Antibody replacements against an SLH domain-containing protein

The target is an SLH domain-containing protein from Gammaproteobacteria, possibly one domain of it: MGGKCDVPQYYDIDFPRFDETAQQIAHATGCGIIGDTSLIGAIKPHPVKGYLTRREAVFMAIQGTSLKVTKQEPDTVTVE

The starting Fv, with its heavy chain (HC) and light chain (LC) each numbered sequentially, is: VH: QVQLQQPGAELVKPGASVKLSCKASGYTFNSYAIHWVKQRPGRGLEWIGRISTLKDKTAYNEKFKSKATLTVDKPSSTAYMALSSLTSADSAVYYCARNPLVFGRQRFYWGQGTTLTVSS VL: QAVVTQESALTTSPGETVTLTCRSSTGAVTYGYYANWVQEKPDHLFTGLIGGFGYRLPGVPARFSGSLIGDKAALTITGGQTEDEAIYFCALRYNGVLVFGGGTKLTVL

Predicted structure:
Amino acid sequence: MGGKCDVPQYYDIDFPRFDETAQQIAHATGCGIIGDTSLIGAIKPHPVKGYLTRREAVFMAIQGTSLKVTKQEPDTVTVE
Amino acid sequence: QVQLQQPGAELVKPGASVKLSCKASGYTFNSYAIHWVKQRPGRGLEWIGRISTLKDKTAYNEKFKSKATLTVDKPSSTAYMALSSLTSADSAVYYCARNPLVFGRQRFYWGQGTTLTVSS
Amino acid sequence: QAVVTQESALTTSPGETVTLTCRSSTGAVTYGYYANWVQEKPDHLFTGLIGGFGYRLPGVPARFSGSLIGDKAALTITGGQTEDEAIYFCALRYNGVLVFGGGTKLTVL
Repeated sequence: MGGKCDVPQYYDIDFPRFDETAQQIAHATGCGIIGDTSLIGAIKPHPVKGYLTRREAVFMAIQGTSLKVTKQEPDTVTVE
Repeated sequence: QVQLQQPGAELVKPGASVKLSCKASGYTFNSYAIHWVKQRPGRGLEWIGRISTLKDKTAYNEKFKSKATLTVDKPSSTAYMALSSLTSADSAVYYCARNPLVFGRQRFYWGQGTTLTVSS
Repeated sequence: QAVVTQESALTTSPGETVTLTCRSSTGAVTYGYYANWVQEKPDHLFTGLIGGFGYRLPGVPARFSGSLIGDKAALTITGGQTEDEAIYFCALRYNGVLVFGGGTKLTVL
């Protein structure tokens, strides 16, 4: 809480892959999304739309998928 | 500063096995993947596989699944690639390369490579 | 199986801009292919340049940039220098597998 993953911005992302979506969420923000791209990168994410913190955007991206947030820090979110 | 240290050369006999090492140093870190790459003269680069320290997961190029085994010793920050049943086709330079497990920040740092010679 | 294709050789002059390309046999390259660019200099000296498209690795000169141009990944060297003479490989990611291109030999005259 109070880290770089908790800064809000507007999102309108509808990519077919989690790796592209996660890159778009985290690009140039200082918020790191941690995960093994070779295992989870091709998973189709939920679209990410709205005024969201980067952390909230990650939770939206994994809705309806097998992905889970397994660790949270002020500047990172780990997805498995 | 980040370094990946590999032995410069290995000389082995056909039919033997070898275990190549790749020692990471110069930082304190949580998670990364170590990739292994084969280079033969005039034949470009071939990706062998990688091992992730996040879940100790491996992924291999299908061509190398029966040839290579990747392991990691986390306390020493050392990755290993074992190559079995060596032939002259295995003579090559083998690189390790580190990539942090962070989306949007692919940062391959390369080792100097180990020249493996399988004597005929 | 995917094939990654690069120009075999290019020639440039000091101060000029040159662009190297990287094409996938599977179709148009997207950001999800995580195009990586690496430089090889004599005696197997490999230096990572670009990770995941436009991310320049620490210590890499600003004249190197990575991008998506049309359906290909591209490495642009703006104002090339004689020390940039090297072989440049791209690597594309396909669902956890990396595939290297054949490399582009850049000559700087």

Every structure and binding outcome here is a prediction from a modeled interface, not a measurement.

The first candidate changes HC leucine 54 to methionine in CDR-H2. The starting design, our initial template, has no reliable pose from which to read contacts. As a result of this replacement, predicted affinity is neither gained nor lost. The pose remains uncertain, and leucine stays.

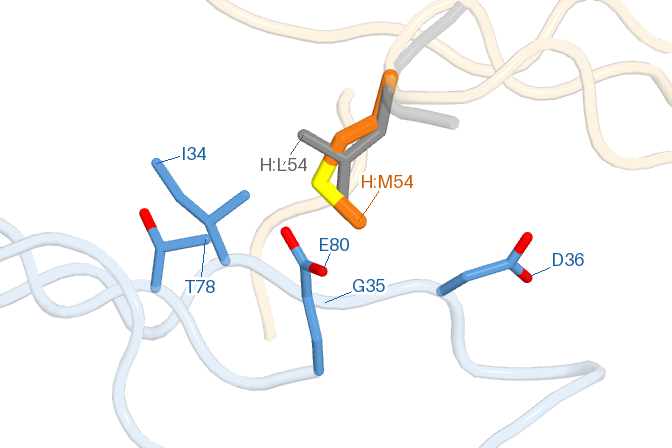
HC leucine 54 to methionine near target Gly35, Asp36 and Glu80, with the old side chain gray, the new one orange and target residues blue. The close-ups each come from a single predicted structure, whose polar contacts are dashed; the text follows the consensus of the predictions, so the two can differ.

Next comes LC glycine 52 to serine in CDR-L2, again without known contacts. This may leave the binder about as potent as the template, by prediction. The added hydroxyl brings no settled pose, and the template is unchanged.

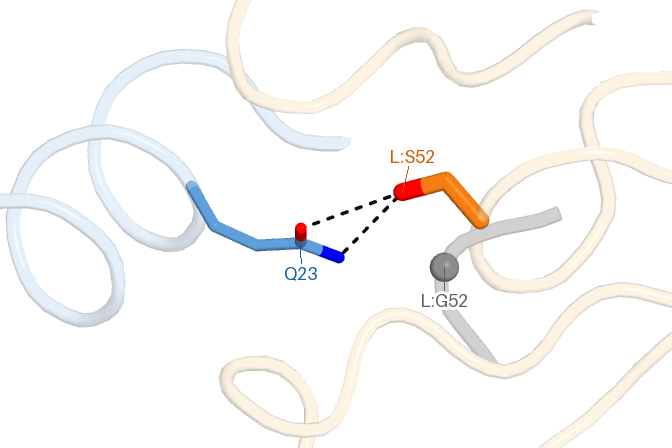
LC glycine 52 to serine, with target Gln23.

Now take HC lysine 55 to arginine in CDR-H2 with LC glycine 32 to proline in CDR-L1; neither old residue can be placed against the target. This variant is expected to bind more strongly and becomes the template. A defined pose appears, with HC Arg55 forming a salt bridge to target Glu80 and LC Pro32 resting against target Arg17. Arginine offers a broad charged group and proline may stiffen its loop, but their contributions cannot be separated.

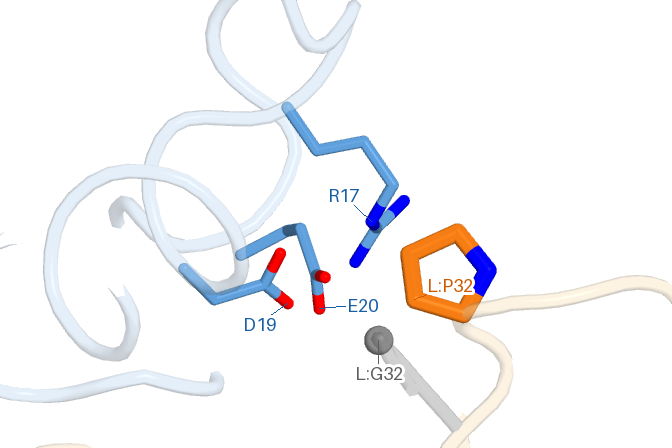
LC glycine 32 to proline, with target Arg17, Asp19 and Glu20.

The next candidate pairs HC asparagine 30 to threonine in CDR-H1 with HC phenylalanine 103 to isoleucine in CDR-H3. The asparagine has no lasting contact. The phenylalanine nestles among target Phe18, Asp19, Ala22, Ile33, Gly35, Thr37 and Ile40, and its backbone hydrogen-bonds to that of Ile33. Predicted binding deteriorates sharply, and both replacements are dropped. The pose dissolves, plausibly because isoleucine cannot fill the ring's place.

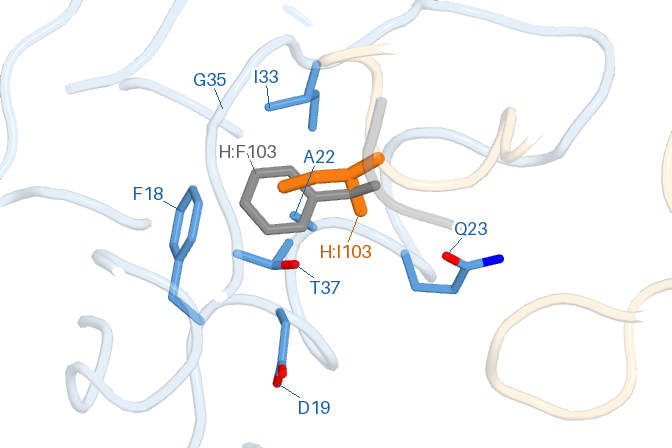
HC phenylalanine 103 to isoleucine, with target Phe18, Ala22, Ile33 and Thr37.

HC phenylalanine 103 to leucine changes that same enclosed residue alone. Modeled binding trails the template's by far, so phenylalanine stays. Again no reliable pose remains. Leucine is hydrophobic too, which suggests that this largely nonpolar pocket between helix and strand also needs the ring's size and flat shape.

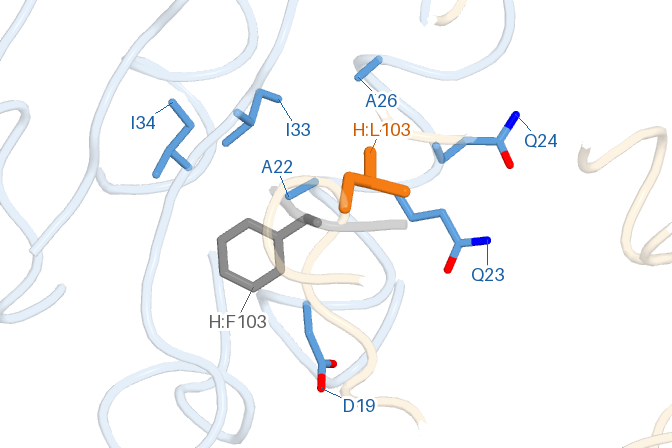
HC phenylalanine 103 to leucine, with target Asp19, Ala22, Ile33 and Ile34.

Consider LC tyrosine 33 to alanine, at a CDR-L1 position with no persistent target contact. Predicted affinity is gained, giving a new template. The alanine only grazes target Asp19, while HC Arg50 loses a hydrogen bond to target Ser38 and LC Tyr55 leaves target Gln23. These contacts do not explain the gain; removing an unused ring may let the loop settle differently.

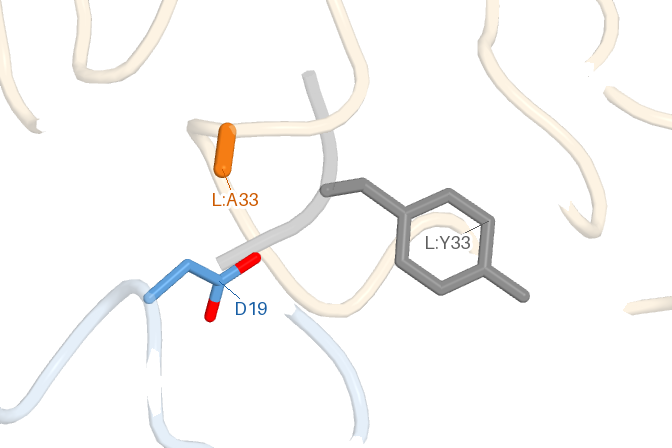
LC tyrosine 33 to alanine, with target Asp19.

Another candidate combines HC leucine 54 to alanine with LC tyrosine 34 to tryptophan in CDR-L1. The leucine now lies against target Gly35 and Glu80, and the tyrosine both leans on and hydrogen-bonds to target Arg17. The pair is predicted to make the binder far less potent and is discarded. The pose becomes uncertain. Alanine offers less packing surface and tryptophan lacks the hydroxyl, so either could be responsible.

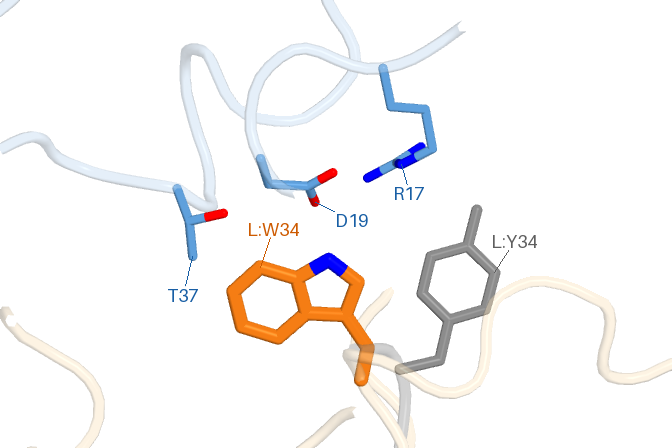
LC tyrosine 34 to tryptophan, with target Arg17, Asp19 and Thr37.

HC aspartate 56 to glycine, in CDR-H2, comes with LC tyrosine 34 to proline. The aspartate has no regular partner, whereas the tyrosine holds target Arg17. Much weaker binding is expected, and the template stands. No dependable pose survives. Both candidates lacking this tyrosine fare badly, suggesting that its ring and hydroxyl suit the arginine, although each carries a second replacement.

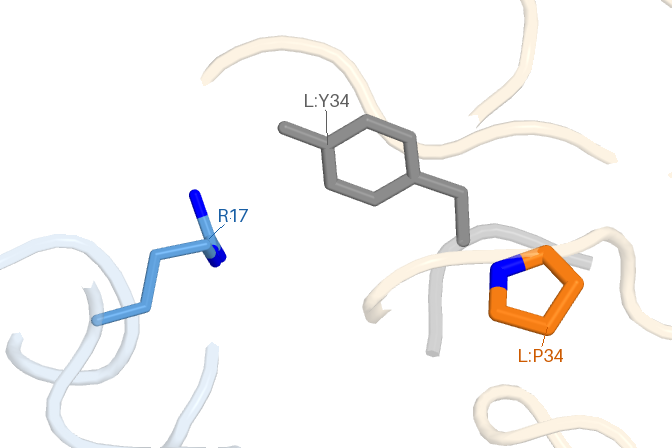
LC tyrosine 34 to proline, with target Arg17.

We turn to HC leucine 101 to methionine in CDR-H3 with LC alanine 33 to valine. The leucine contacts target Asp36 and shares a backbone hydrogen bond with target Gly35; the alanine brushes target Asp19. Computed binding falls steeply, and neither replacement is kept. The model no longer settles on a pose. Flexible methionine might loosen the backbone pairing, or branched valine might distort CDR-L1.

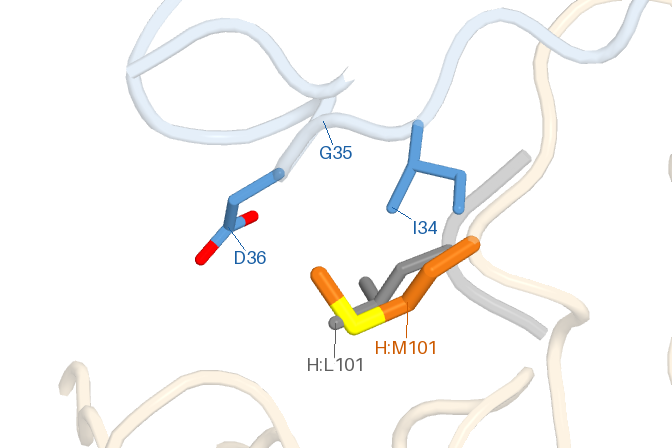
HC leucine 101 to methionine, with target Ile34, Gly35 and Asp36.

Next are HC glutamine 106 to glutamate in CDR-H3 and LC leucine 57 to valine in CDR-L2. The glutamine skims target Thr37, and the leucine has no stable contact. Predicted binding far surpasses the template's, and both carry forward. Neither new residue engages the target consistently. Elsewhere, HC Phe29 meets target Ile34 and HC Leu101 releases target Asp36, small shifts that leave so large a gain unexplained.

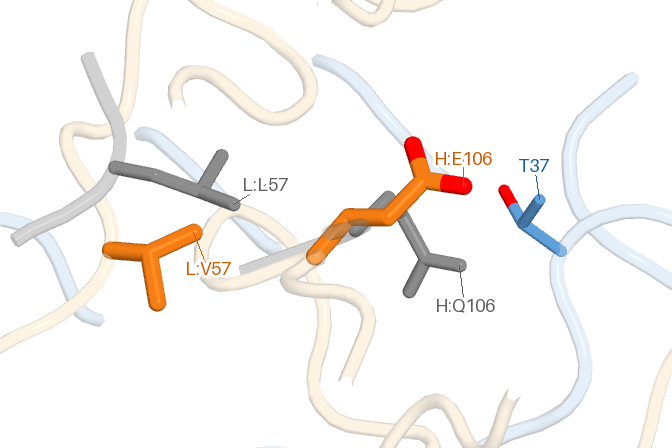
HC glutamine 106 to glutamate and LC leucine 57 to valine, with target Thr37.

HC lysine 57 to leucine, in CDR-H2, accompanies LC tyrosine 31 to asparagine, in CDR-L1. The lysine lies against target Leu39; the tyrosine covers target Asp19 and Glu20, hydrogen-bonding to Asp19. Predicted affinity is essentially unchanged, so the template stays. Leucine keeps the Leu39 contact, suggesting that lysine serves here through its hydrocarbon stem. Asparagine only grazes target Arg17, Asp19 and Glu20, and HC Phe29 leaves target Ile34.

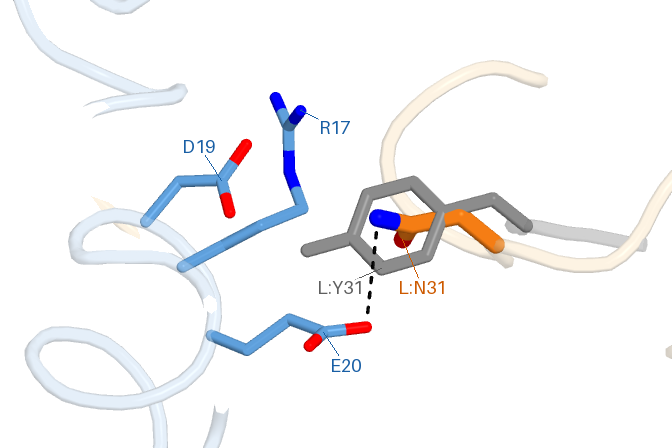
LC tyrosine 31 to asparagine, with target Arg17, Asp19 and Glu20.

Within CDR-H2, take HC serine 52 to asparagine with HC threonine 53 to serine. The old serine hydrogen-bonds to target Asp36, while the threonine has no steady partner. The pair may render the binder more potent, by prediction, and enters the template. Asparagine keeps the bond, perhaps with better reach, and the new serine stays unengaged. HC Leu101 regains target Asp36 while HC Val102 loses its packing against target Gly32.

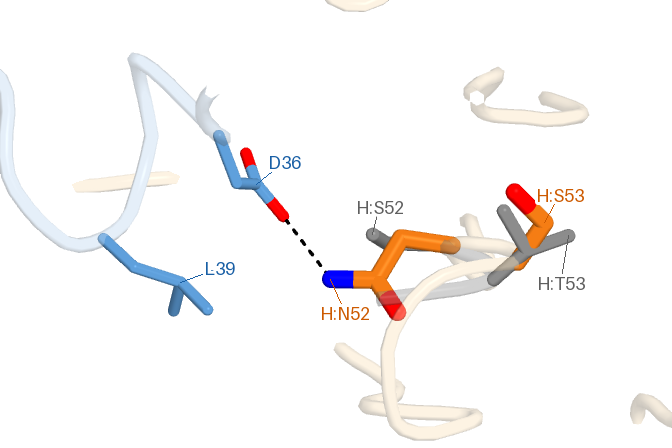
HC serine 52 to asparagine and threonine 53 to serine, with target Asp36 and Leu39.

The following candidate has HC valine 102 to asparagine in CDR-H3 and LC tyrosine 31 to threonine. The valine lightly touches target Gly32 through Gly35; the tyrosine now contacts target Arg17 and Glu20, hydrogen-bonding to the latter. Binding is expected to be on par with the template, which is retained. Asparagine rests on target Ile34, threonine preserves the Glu20 contact and bond, and HC Glu106 gains a hydrogen bond to target Thr37. Both replaced positions appear tolerant.

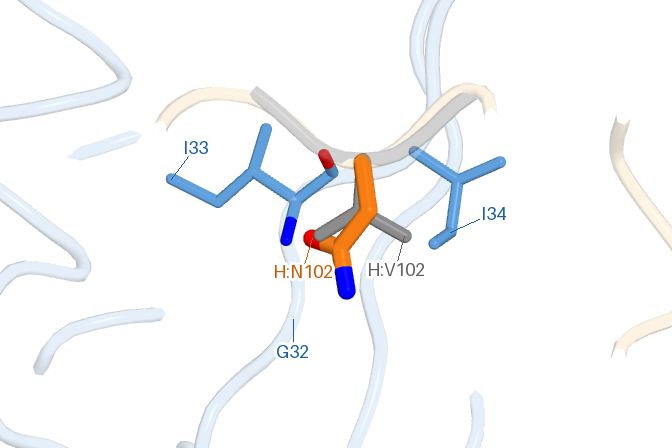
HC valine 102 to asparagine, with target Gly32, Ile33 and Ile34.

Now HC isoleucine 34 to aspartate, in CDR-H1, joins LC tyrosine 31 to glutamine. The isoleucine makes no sustained contact, and the tyrosine engages target Arg17 and Glu20. Modeled binding improves, and both enter the template. Glutamine lies against Glu20, while aspartate has no steady target partner. HC Arg105 gains a hydrogen bond to the target Cys31 backbone as HC Phe29 leaves target Ile34, so the benefit may be indirect.

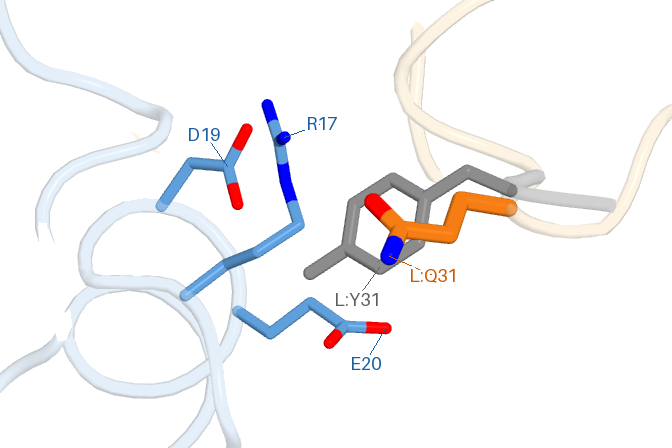
LC tyrosine 31 to glutamine, with target Arg17, Asp19 and Glu20.

HC asparagine 52 to serine and HC arginine 55 to lysine restore two starting residues. The asparagine hydrogen-bonds to target Asp36, and the arginine pairs with target Glu80. Predicted binding trails the template's, so neither is adopted. Lysine keeps the salt bridge and HC Leu54 gains contact with target Gly35, but serine now scarcely reaches Asp36. The lost bond is a plausible cause, though serine made it earlier and lysine may share the blame.

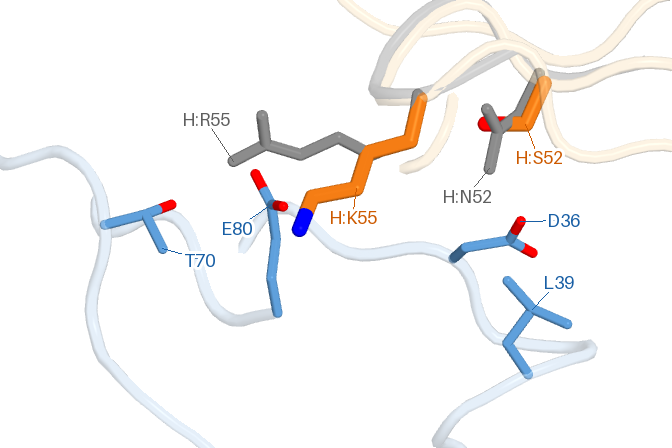
HC asparagine 52 to serine and arginine 55 to lysine, with target Asp36, Leu39 and Glu80.

The best design is therefore the template that received HC Asp34 and LC Gln31. It also carries HC Asn52, Ser53, Arg55 and Glu106 and LC Pro32, Ala33 and Val57, and is predicted to bind far better than the start, in a confident pose: VH: QVQLQQPGAELVKPGASVKLSCKASGYTFNSYADHWVKQRPGRGLEWIGRINSLRDKTAYNEKFKSKATLTVDKPSSTAYMALSSLTSADSAVYYCARNPLVFGRERFYWGQGTTLTVSS VL: QAVVTQESALTTSPGETVTLTCRSSTGAVTQPAYANWVQEKPDHLFTGLIGGFGYRVPGVPARFSGSLIGDKAALTITGGQTEDEAIYFCALRYNGVLVFGGGTKLTVL

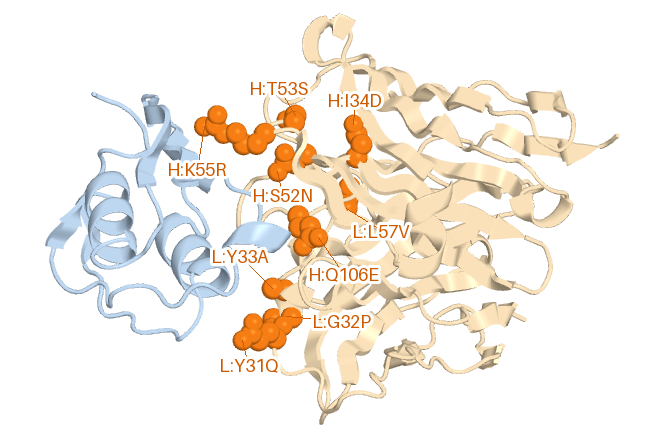
The final complex, with the target pale blue, the binder pale orange and side chains that differ from the start as orange spheres.

For this target, the predictions favor a CDR-H3 that sets the aromatic ring of HC Phe103 among target Phe18, Ala22, Ile33 and Ile40. Hydrogen bonds tie HC Phe103 and Leu101 to the target backbone at Ile33 and Gly35, and HC Arg105 to it at Thr29 and Cys31. In CDR-H2, they favor positive charges and hydrogen-bond donors facing the target's acids: HC Arg50 and Asn52 at Asp36, and HC Arg55 at Glu80. HC position 57 seems to need only hydrocarbon to lay against target Leu39.

On the light chain, the predictions favor LC Tyr34 at target Arg17, the LC Phe53 ring against target Glu20 and Gln23, and alanine at LC position 33, while LC position 31 accepts several polar side chains. They argue most directly against an aliphatic residue at HC position 103 and, less certainly because those replacements came in pairs, against disturbing LC Tyr34, HC Leu101 or HC Asn52.